The target was a bacterial Activator of Hsp90 ATPase homologue 1/2-like C-terminal domain-containing protein: MNDNVPEVSTTMVVSQMLIRKPVAEVFEAIVNPEITTRFWFSRSSGRLEPGKKVRWDWEMFGVEDTLTVNEYEENARLLIEWESDPTLVEWQFESRDADSTLVTVLNWGFLGTCEEVLPHTVASKGGYTIVLAGLKAWLEFGIELNLIRDQFPDGCPD

The starting design was a 64-residue minibinder: MSEEELFESRLEVLERLREKVAERRERGEKVGLANPDSPSFRFFAYLFFGGDVEAAEAYFARFR

Folding the sequences together gives this model.
């Protein structure tokens, strides 16, 4: 019964979306909560900044977590470490031309065996894909779709 | 960064994460999917179990 060492799955969940906006604008939308709250979480303790610990709240669900910005490459890359569900989220921003950016979100570091983490990885794929869709709608069309809230209209976790 | 350098960097990050989790568990914290007190656990209950927290707890308890 020696399970003192946490197992970490090798699974990497990849979600990707072309956003038809310049890379600086797309990157800013992720690091600036005045923009990010239009499509994702509802409240933040501050901007994402190198090495900073930031709290995000999804008030519509009564859920929060704290993240640390482990790596920050302006207009190019972020590595985020979640605290309560301690996985890693890597954001990559690739300028495809002056007016479009390919955003890639990699979620990895799931604790458990492949079987144990499967529900979490499915949730990750769905969740980050919906976030990217909301980002696209907001940046390209100025529309708040309420995708996060409307995914679970009967849910209000504490 | 080359693919090889990125791969090696991620392995280092995973090891650091593993060490942090081990330290937190040594202090008695419940860390990860099997933690019913985590904010993410209730989210999983809604996603996979239709809001049935008890069913989610029973399922994930198998992996603690």
């Amino acid at each position: 019964m020696n399970d003192n060492v946490p197992e970490v799955s090798t699974t990497m969940v990849v979600s990707q979306m072309l956003i038809r906006k310049p890379v600086a604008e797309v990157f800013e939308a992720i690091v600036n909560p005045e923009i990010t709250t239009r499509f994702w979480f509802s409240r933040s303790s501050g901007r994402l900044e190198p090495g900073k610990k930031v709290r995000w709240d999804w008030e519509m669900f009564g859920v929060e977590d704290t993240l640390t910005v482990n790596e920050y490459e302006e207009n190019a890359r972020l590595l985020i470490e979640w605290e309560s569900d301690p996985t890693l989220v890597e954001w990559q921003f690739e300028s495809r031309d002056a007016d479009s950016t390919l955003v890639t979100v990699l979620n990895w570091g799931f604790l458990g065996t492949c079987e144990e983490v499967l529900p979490h990885t499915v949730a990750s794929k769905g969740g980050y894909t919906i976030v990217l869709a909301g980002l696209k709608a907001w940046l390209e069309f100025g529309i708040e779709l309420n995708l996060i809230r409307d995914q679970f209209p009967d849910g209000c976790p504490d | 960064m080359s693919e090889e350098e990125l791969f090696e960097s991620r392995l280092e990050v995973l090891e650091r994460l593993r060490e942090k989790v081990a330290e937190r568990r040594e202090r008695g914290e419940k860390v990860g999917l099997a933690n019913p007190d985590s904010p993410s656990f209730r989210f999983f209950a809604y996603l996979f179990f239709g809001g049935d927290v008890e069913a989610a707890e029973a399922y994930f308890a198998r992996f603690r």

The site spanned strands, loops and helices. The binder's first helix lay across target Leu79, Leu88 and Trp108, beside the acidic Glu81 and Glu90. Its second helix met the target's Ser84–Pro86 loop and the surface around Pro119, while its third reached target Glu115 and Glu116.

All structures and outcomes here were computed, not measured in a lab. Each trial changed the parent sequence, meaning the best design so far, and every swap refers to a binder position.

In trial 1, p.Val13Gln yielded a binder predicted to grip more firmly than the starting design. In the first helix, valine had rested against target Leu79, Leu88 and Trp108. Glutamine kept Leu79 and hydrogen-bonded to target Asn70 and Glu71, suggesting that its amide suited the polar rim of this greasy patch. The swap entered the parent sequence.

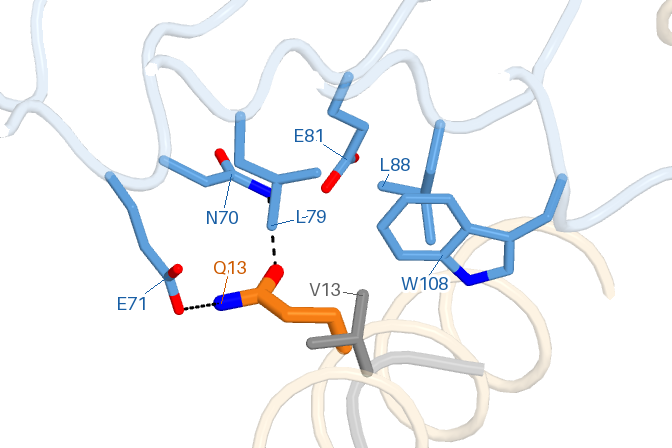
The p.Val13Gln swap, with the old side chain gray, the new one orange, and target residues including Asn70, Glu71 and Leu79 blue. Dashes in these pictures mark polar contacts in a single prediction; the text follows the consensus of the predictions, so the two can differ.

When trial 2 applied p.Leu6Ala and p.Phe63Tyr, predicted binding weakened. Alanine gave up the first helix's glancing touch from position 6 to target Arg77 and Glu90, while tyrosine, in the third helix, stayed against target Glu115 and Glu116. Binder Ser9 also lost its hydrogen bond to target Glu71. Neither swap could be blamed alone, and both were dropped.

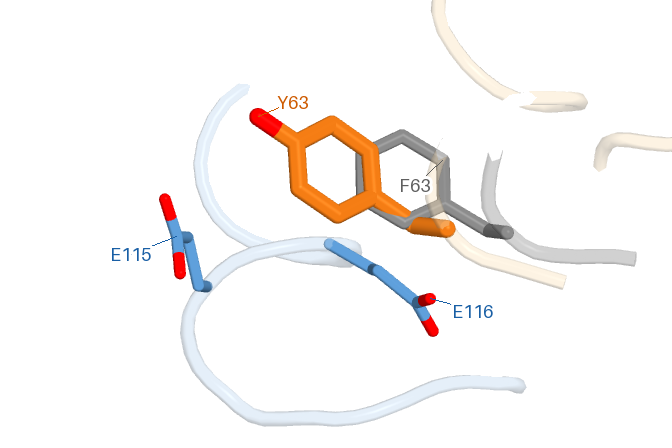
The p.Phe63Tyr swap beside target Glu115 and Glu116.

In trial 3, p.Gln13Val with p.Phe44Ala made for a worse predicted binder. Valine recovered its hydrophobic contacts but surrendered the hydrogen bonds to target Asn70 and Glu71. In the second helix, alanine only grazed target Pro119, where phenylalanine had rested. Undoing the first trial's gain could have been enough to explain the result, and the parent sequence stood.

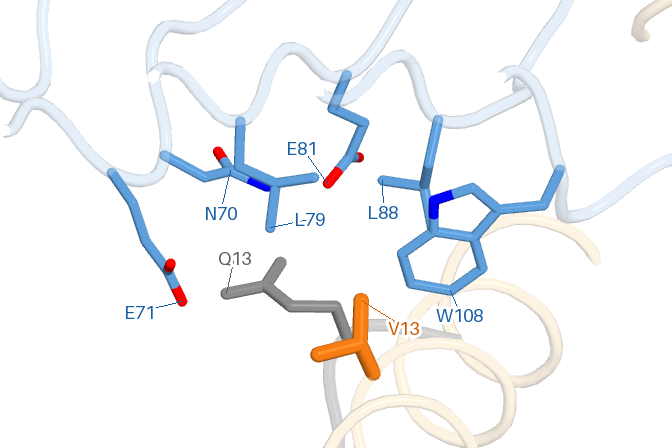
The p.Gln13Val swap among target Asn70, Glu71, Leu79 and Trp108.

The takeaway for trial 4, p.Leu47Gln with p.Val53Ile, was that predicted binding improved. Glutamine in the second helix only brushed target Phe152, which leucine had leaned on, and position 53 in the third helix had no lasting target contact either way. These contacts did not explain the gain. Both swaps were carried forward.

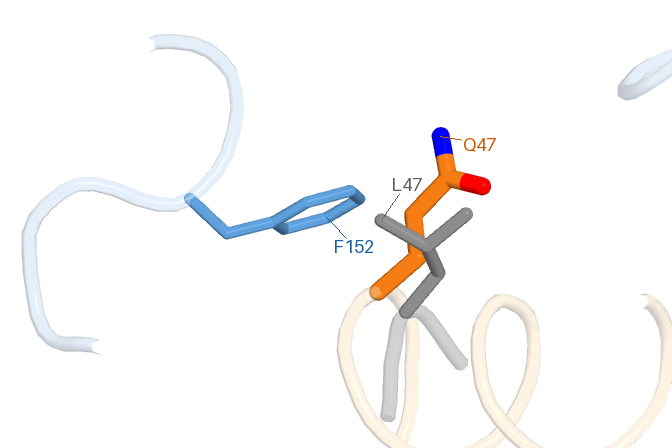
The p.Leu47Gln swap next to target Phe152.

In trial 5, p.Gly32His and p.Phe60Tyr yielded a binder expected to grip far less firmly than the parent sequence. Loop residue Gly32 had shared a backbone hydrogen bond with target Ser84, and Phe60 in the binder's third helix had touched target Pro119. No reliable bound arrangement emerged, so there were no new contacts to read. The loop may have needed glycine's flexibility, but the discarded pair could not establish that.

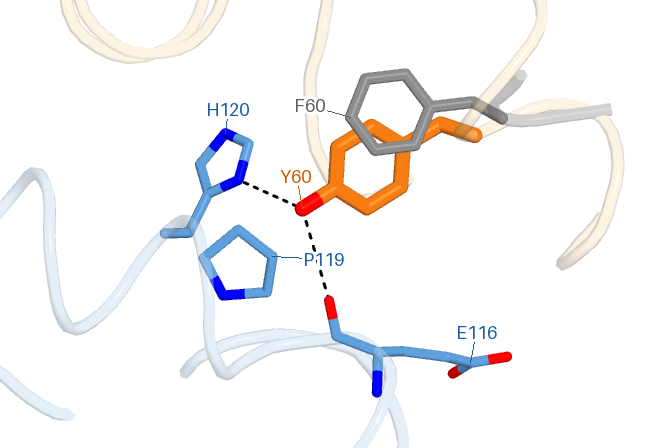
The p.Phe60Tyr swap with target Glu116, Pro119 and His120.

When p.Ala22Met and p.Ser38Ala were applied in trial 6, modelled binding weakened sharply. Methionine extended the first helix's contact from target Val5 to Pro6. Alanine in the binder's loop still touched target Ser84 but lacked the hydroxyl that had bonded to target Asp85. That loss was a plausible cost, and neither swap was kept.

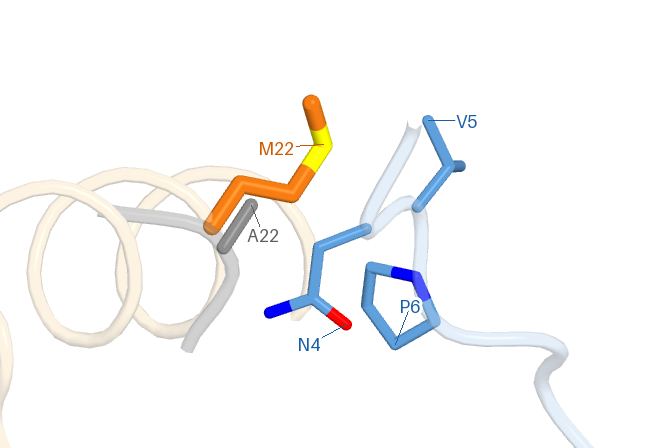
The p.Ala22Met swap near target Asn4, Val5 and Pro6.

In trial 7, p.Phe48Tyr made for an essentially unchanged binder in the prediction. This second-helix phenylalanine had no persistent target contact, and tyrosine merely skimmed target Val122. The added hydroxyl apparently found little to do, so phenylalanine stayed.

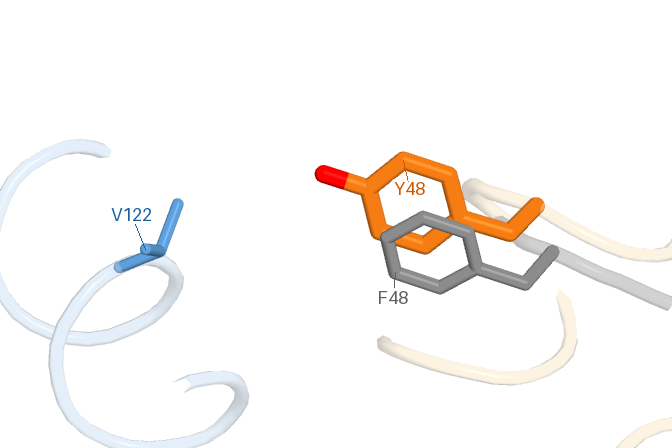
The p.Phe48Tyr swap beside target Val122.

For trial 8's p.Phe7Pro, the takeaway was that computed binding deteriorated greatly. Neither residue held a steady contact with the target, yet binder Gln13 lost its hydrogen bond to target Asn70. Proline cannot donate a helical backbone hydrogen bond, so it probably disturbed the first helix. The swap was set aside.

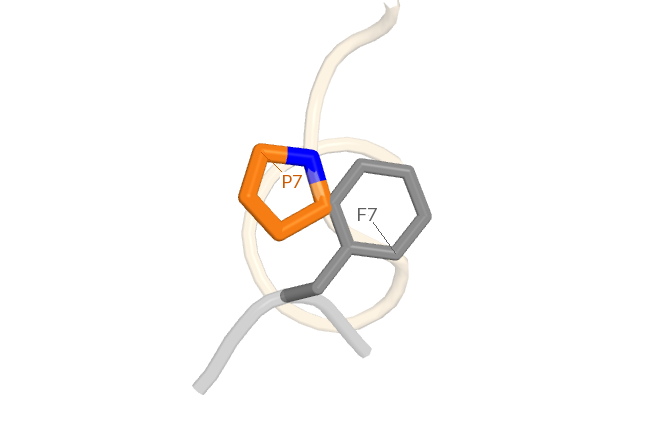
The p.Phe7Pro swap, with no target residue close enough to draw.

In trial 9, p.Glu26Ile yielded a binder predicted to grip about as firmly as the parent sequence. Late in the first helix, a hydrogen bond to target Asn4 gave way to simple packing against the same residue. That bond seemed dispensable, but with no clear gain, glutamate remained.

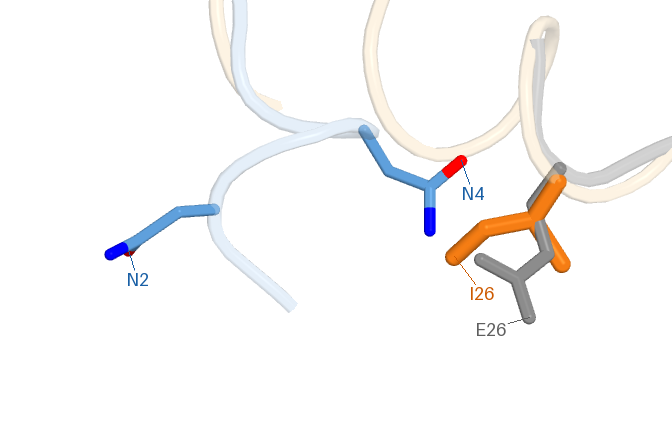
The p.Glu26Ile swap near target Asn2 and Asn4.

With p.Leu17Thr applied in trial 10, the predicted hold on the target weakened greatly. From the middle of the first helix, leucine had nestled among target Glu81, Pro86, Thr87, Leu88 and Leu111. Threonine hydrogen-bonded to Glu81 but packed only against Pro86. A new polar bond apparently could not repay the loss of broad hydrophobic contact, and leucine stayed.

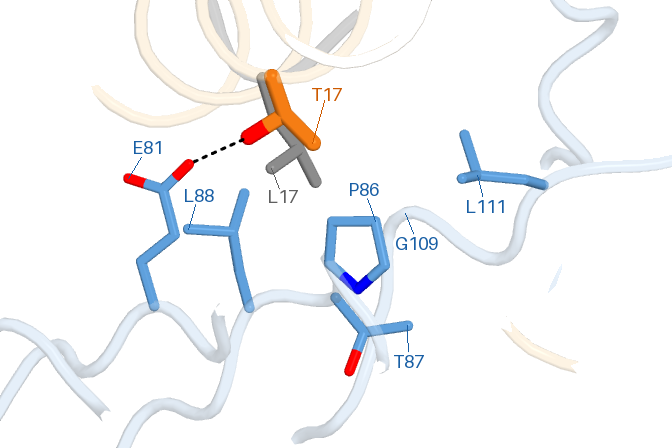
The p.Leu17Thr swap among target Glu81, Pro86, Leu88 and Leu111.

In trial 11, p.Arg25Ala with p.Gln47Leu made for a far worse predicted binder. First-helix position 25 shifted from target Asn4 to Val5, and leucine regained its packing against target Phe152. Elsewhere, binder Gln13 lost its bond to target Asn70. The result fitted a preference for glutamine at 47 without isolating it, and both swaps were dropped.

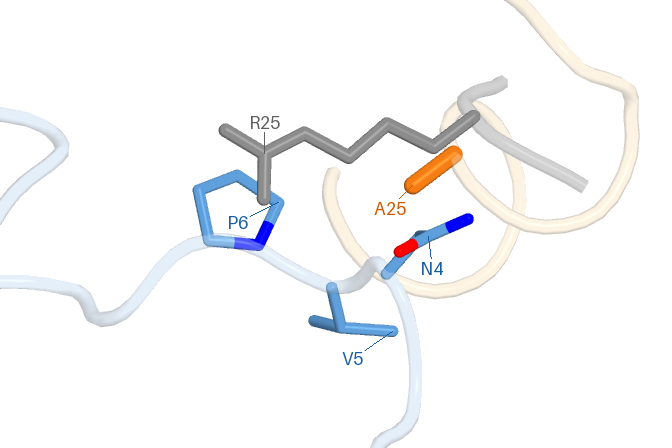
The p.Arg25Ala swap beside target Asn4, Val5 and Pro6.

The takeaway for p.Arg10Pro with p.Pro39Arg, in trial 12, was that modelled binding deteriorated severely. In the second helix, Pro39 had touched only target Asp65, whereas arginine reached target Trp58, Val63 and Trp82 and formed salt bridges with Asp65 and Asp85. Proline at 10, however, erased a salt bridge to target Glu90 and scarcely met target Trp108. Damage to the first helix may have masked a useful change at 39. Neither was kept.

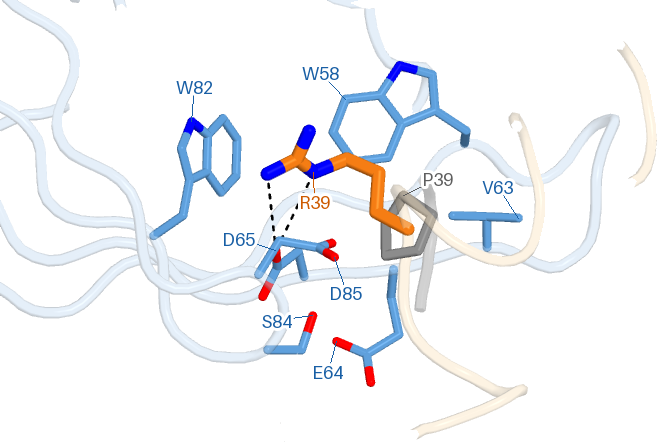
The p.Pro39Arg swap among target Trp58, Asp65, Trp82 and Asp85.

When trial 13 applied p.Ala22Thr and p.Ser40Lys, predicted binding weakened. Threonine added target Asn4 to the existing Val5 contact. In the second helix, lysine replaced serine's hydrogen bonds to target Asp85 with a salt bridge and lost touch with target His120. Close fit may have mattered more than charge there, though the pairing left this uncertain. The parent sequence stood.

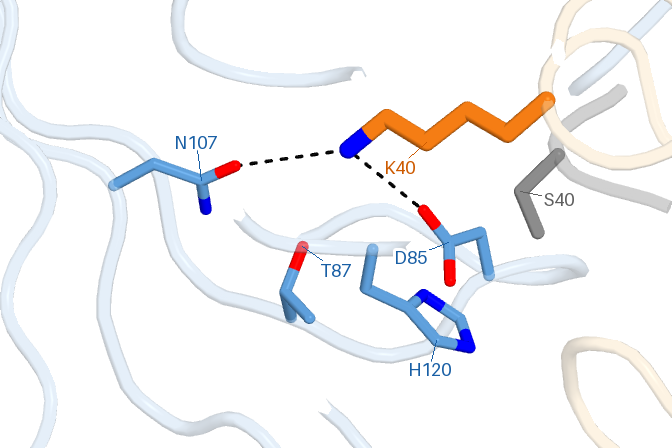
The p.Ser40Lys swap near target Asp85, Thr87 and His120.

In trial 14, p.Arg10Met and p.Leu17Ala yielded a binder expected to grip far less firmly. It could not be placed on the target with confidence. Methionine lacked the charge that had paired with target Glu90, and alanine lacked the bulk that had reached target Leu88 and Leu111. The first helix probably lost both supports at once, and the pair was discarded.

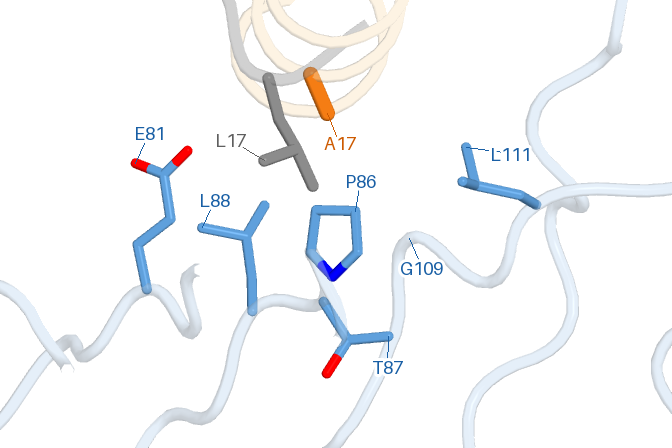
The p.Leu17Ala swap with target Pro86, Leu88 and Leu111.

In trial 15, p.Pro39Lys with p.Phe44Ala made for a far better predicted binder. Where proline had met only target Asp65, lysine lay against target Trp58, Val63 and Trp82, formed salt bridges with Asp65 and Asp85, and bonded through its backbone to Ser84. Alanine at 44 kept the contact with target Pro119. Lysine's hydrocarbon stem and charged tip looked well matched to this aromatic, acidic pocket, although neither swap was tested alone. Both joined the parent sequence.

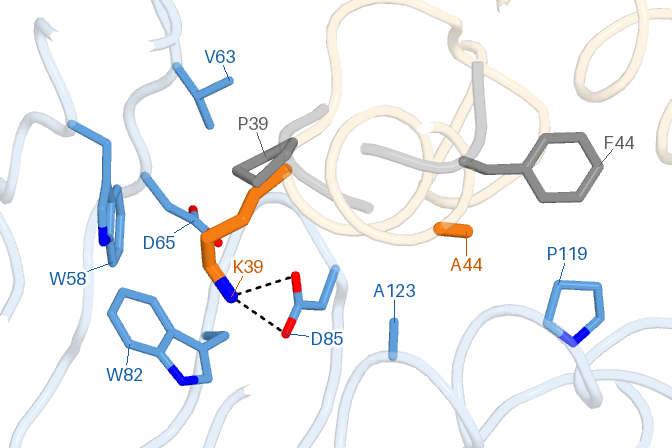
The p.Pro39Lys and p.Phe44Ala swaps with target Trp58, Asp65, Trp82, Asp85 and Pro119.

For p.Tyr46Glu in trial 16, the takeaway was that computed binding deteriorated. The second-helix tyrosine had touched target Phe61 and Phe152, while glutamate retained only Phe152. A carboxylate was probably a poor substitute for a ring beside these aromatic residues, so tyrosine stayed.

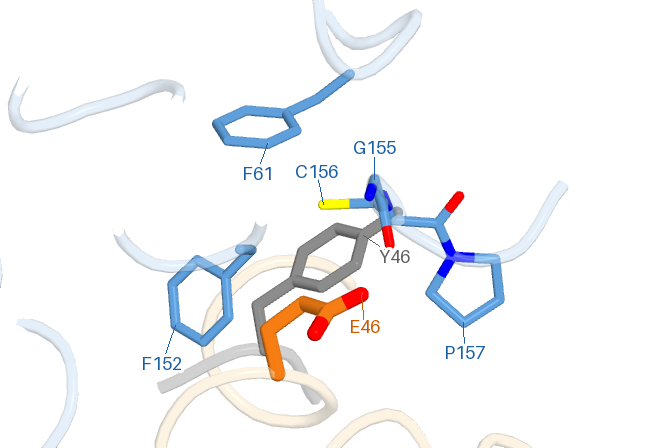
The p.Tyr46Glu swap beside target Phe61 and Phe152.

In trial 17, p.Val31Ala yielded a binder predicted to grip far less firmly. Valine in the binder's loop had sat against target Pro86, a contact alanine could not sustain. Binder Lys39 and Ser40 also lost hydrogen bonds to target Ser84 and Asp85, respectively, suggesting that valine helped position the neighboring interface. It was retained.

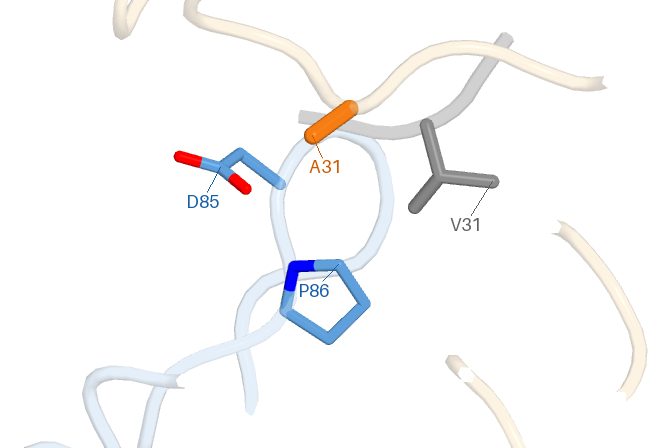
The p.Val31Ala swap next to target Asp85 and Pro86.

When p.Gln13Leu and p.Ser40Arg were applied in trial 18, modelled binding weakened sharply. Leucine kept target Leu79 but lost Trp108 and the hydrogen bond to Asn70. Arginine still touched target Asp85 and His120, without serine's hydrogen bonds. Either loss of polar bonding could have hurt, and both swaps were dropped.

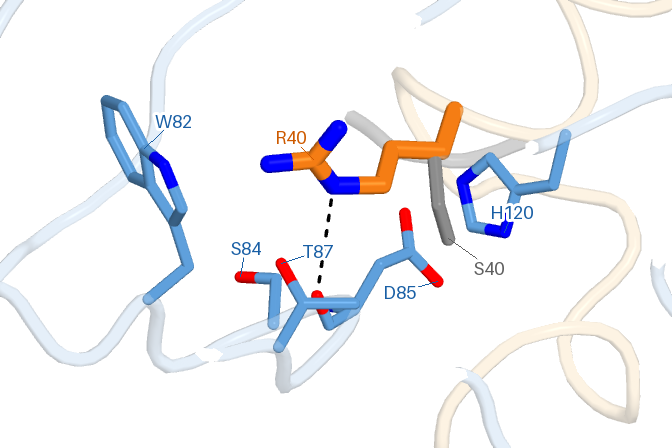
The p.Ser40Arg swap near target Ser84, Asp85 and His120.

In trial 19, p.Arg10Asn with p.Gln47Arg made for a far worse predicted binder. Asparagine stayed against target Trp108 but gave up Met12 and the Glu90 salt bridge. Gln47, which by then touched target Ala123 and hydrogen-bonded to target Gln151, became an arginine resting on target Phe152. Both changes plausibly contributed, and neither was kept.

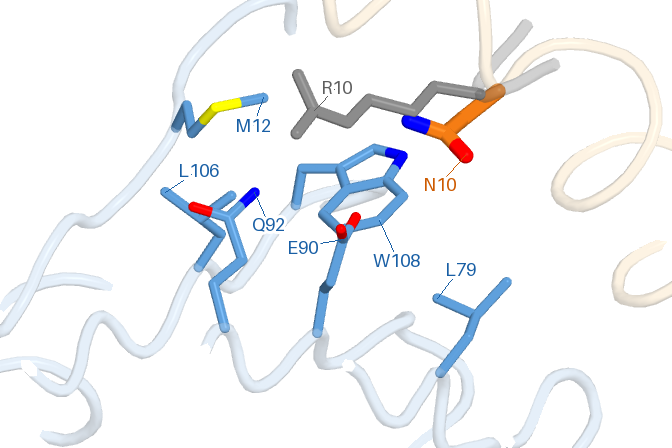
The p.Arg10Asn swap among target Met12, Glu90 and Trp108.

The best design overall came from trial 15 and was predicted to bind far better than the start, with a confidently modelled interface. It carried p.Val13Gln, p.Pro39Lys, p.Phe44Ala, p.Leu47Gln and p.Val53Ile.

Its sequence was: MSEEELFESRLEQLERLREKVAERRERGEKVGLANPDSKSFRFAAYQFFGGDIEAAEAYFARFR

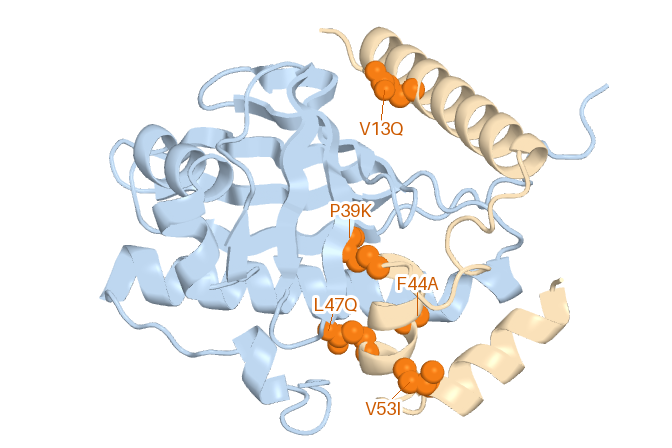
The whole final complex, with the target pale blue, the binder pale orange and side chains that differ from the start as orange spheres.

Along the binder's first helix, the predictions favored a full-sized hydrophobic leucine at 17, against target Pro86, Leu88 and Leu111, and a hydrogen-bonding glutamine at 13, facing target Asn70. Single swaps also supported valine at 31 on target Pro86 and an aromatic ring at 46 beside target Phe61 and Phe152.

Paired swaps gave less direct support for arginine at 10 opposite target Glu90, lysine at 39 between target Asp65 and Asp85, small serines at 38 and 40 along the target's Ser84–Asp85 stretch, and glutamine at 47 near target Gln151. Binder positions 26 and 48 tolerated the changes tried, and 44 needed no ring alongside Lys39.

The predictions argued against proline in the first helix, smaller side chains at 17 or 31, an acid at 46 and, more tentatively, long basic residues at 40. On this acidic target, they favored positive charge where it also packed well and left the nearby hydrogen bonds intact.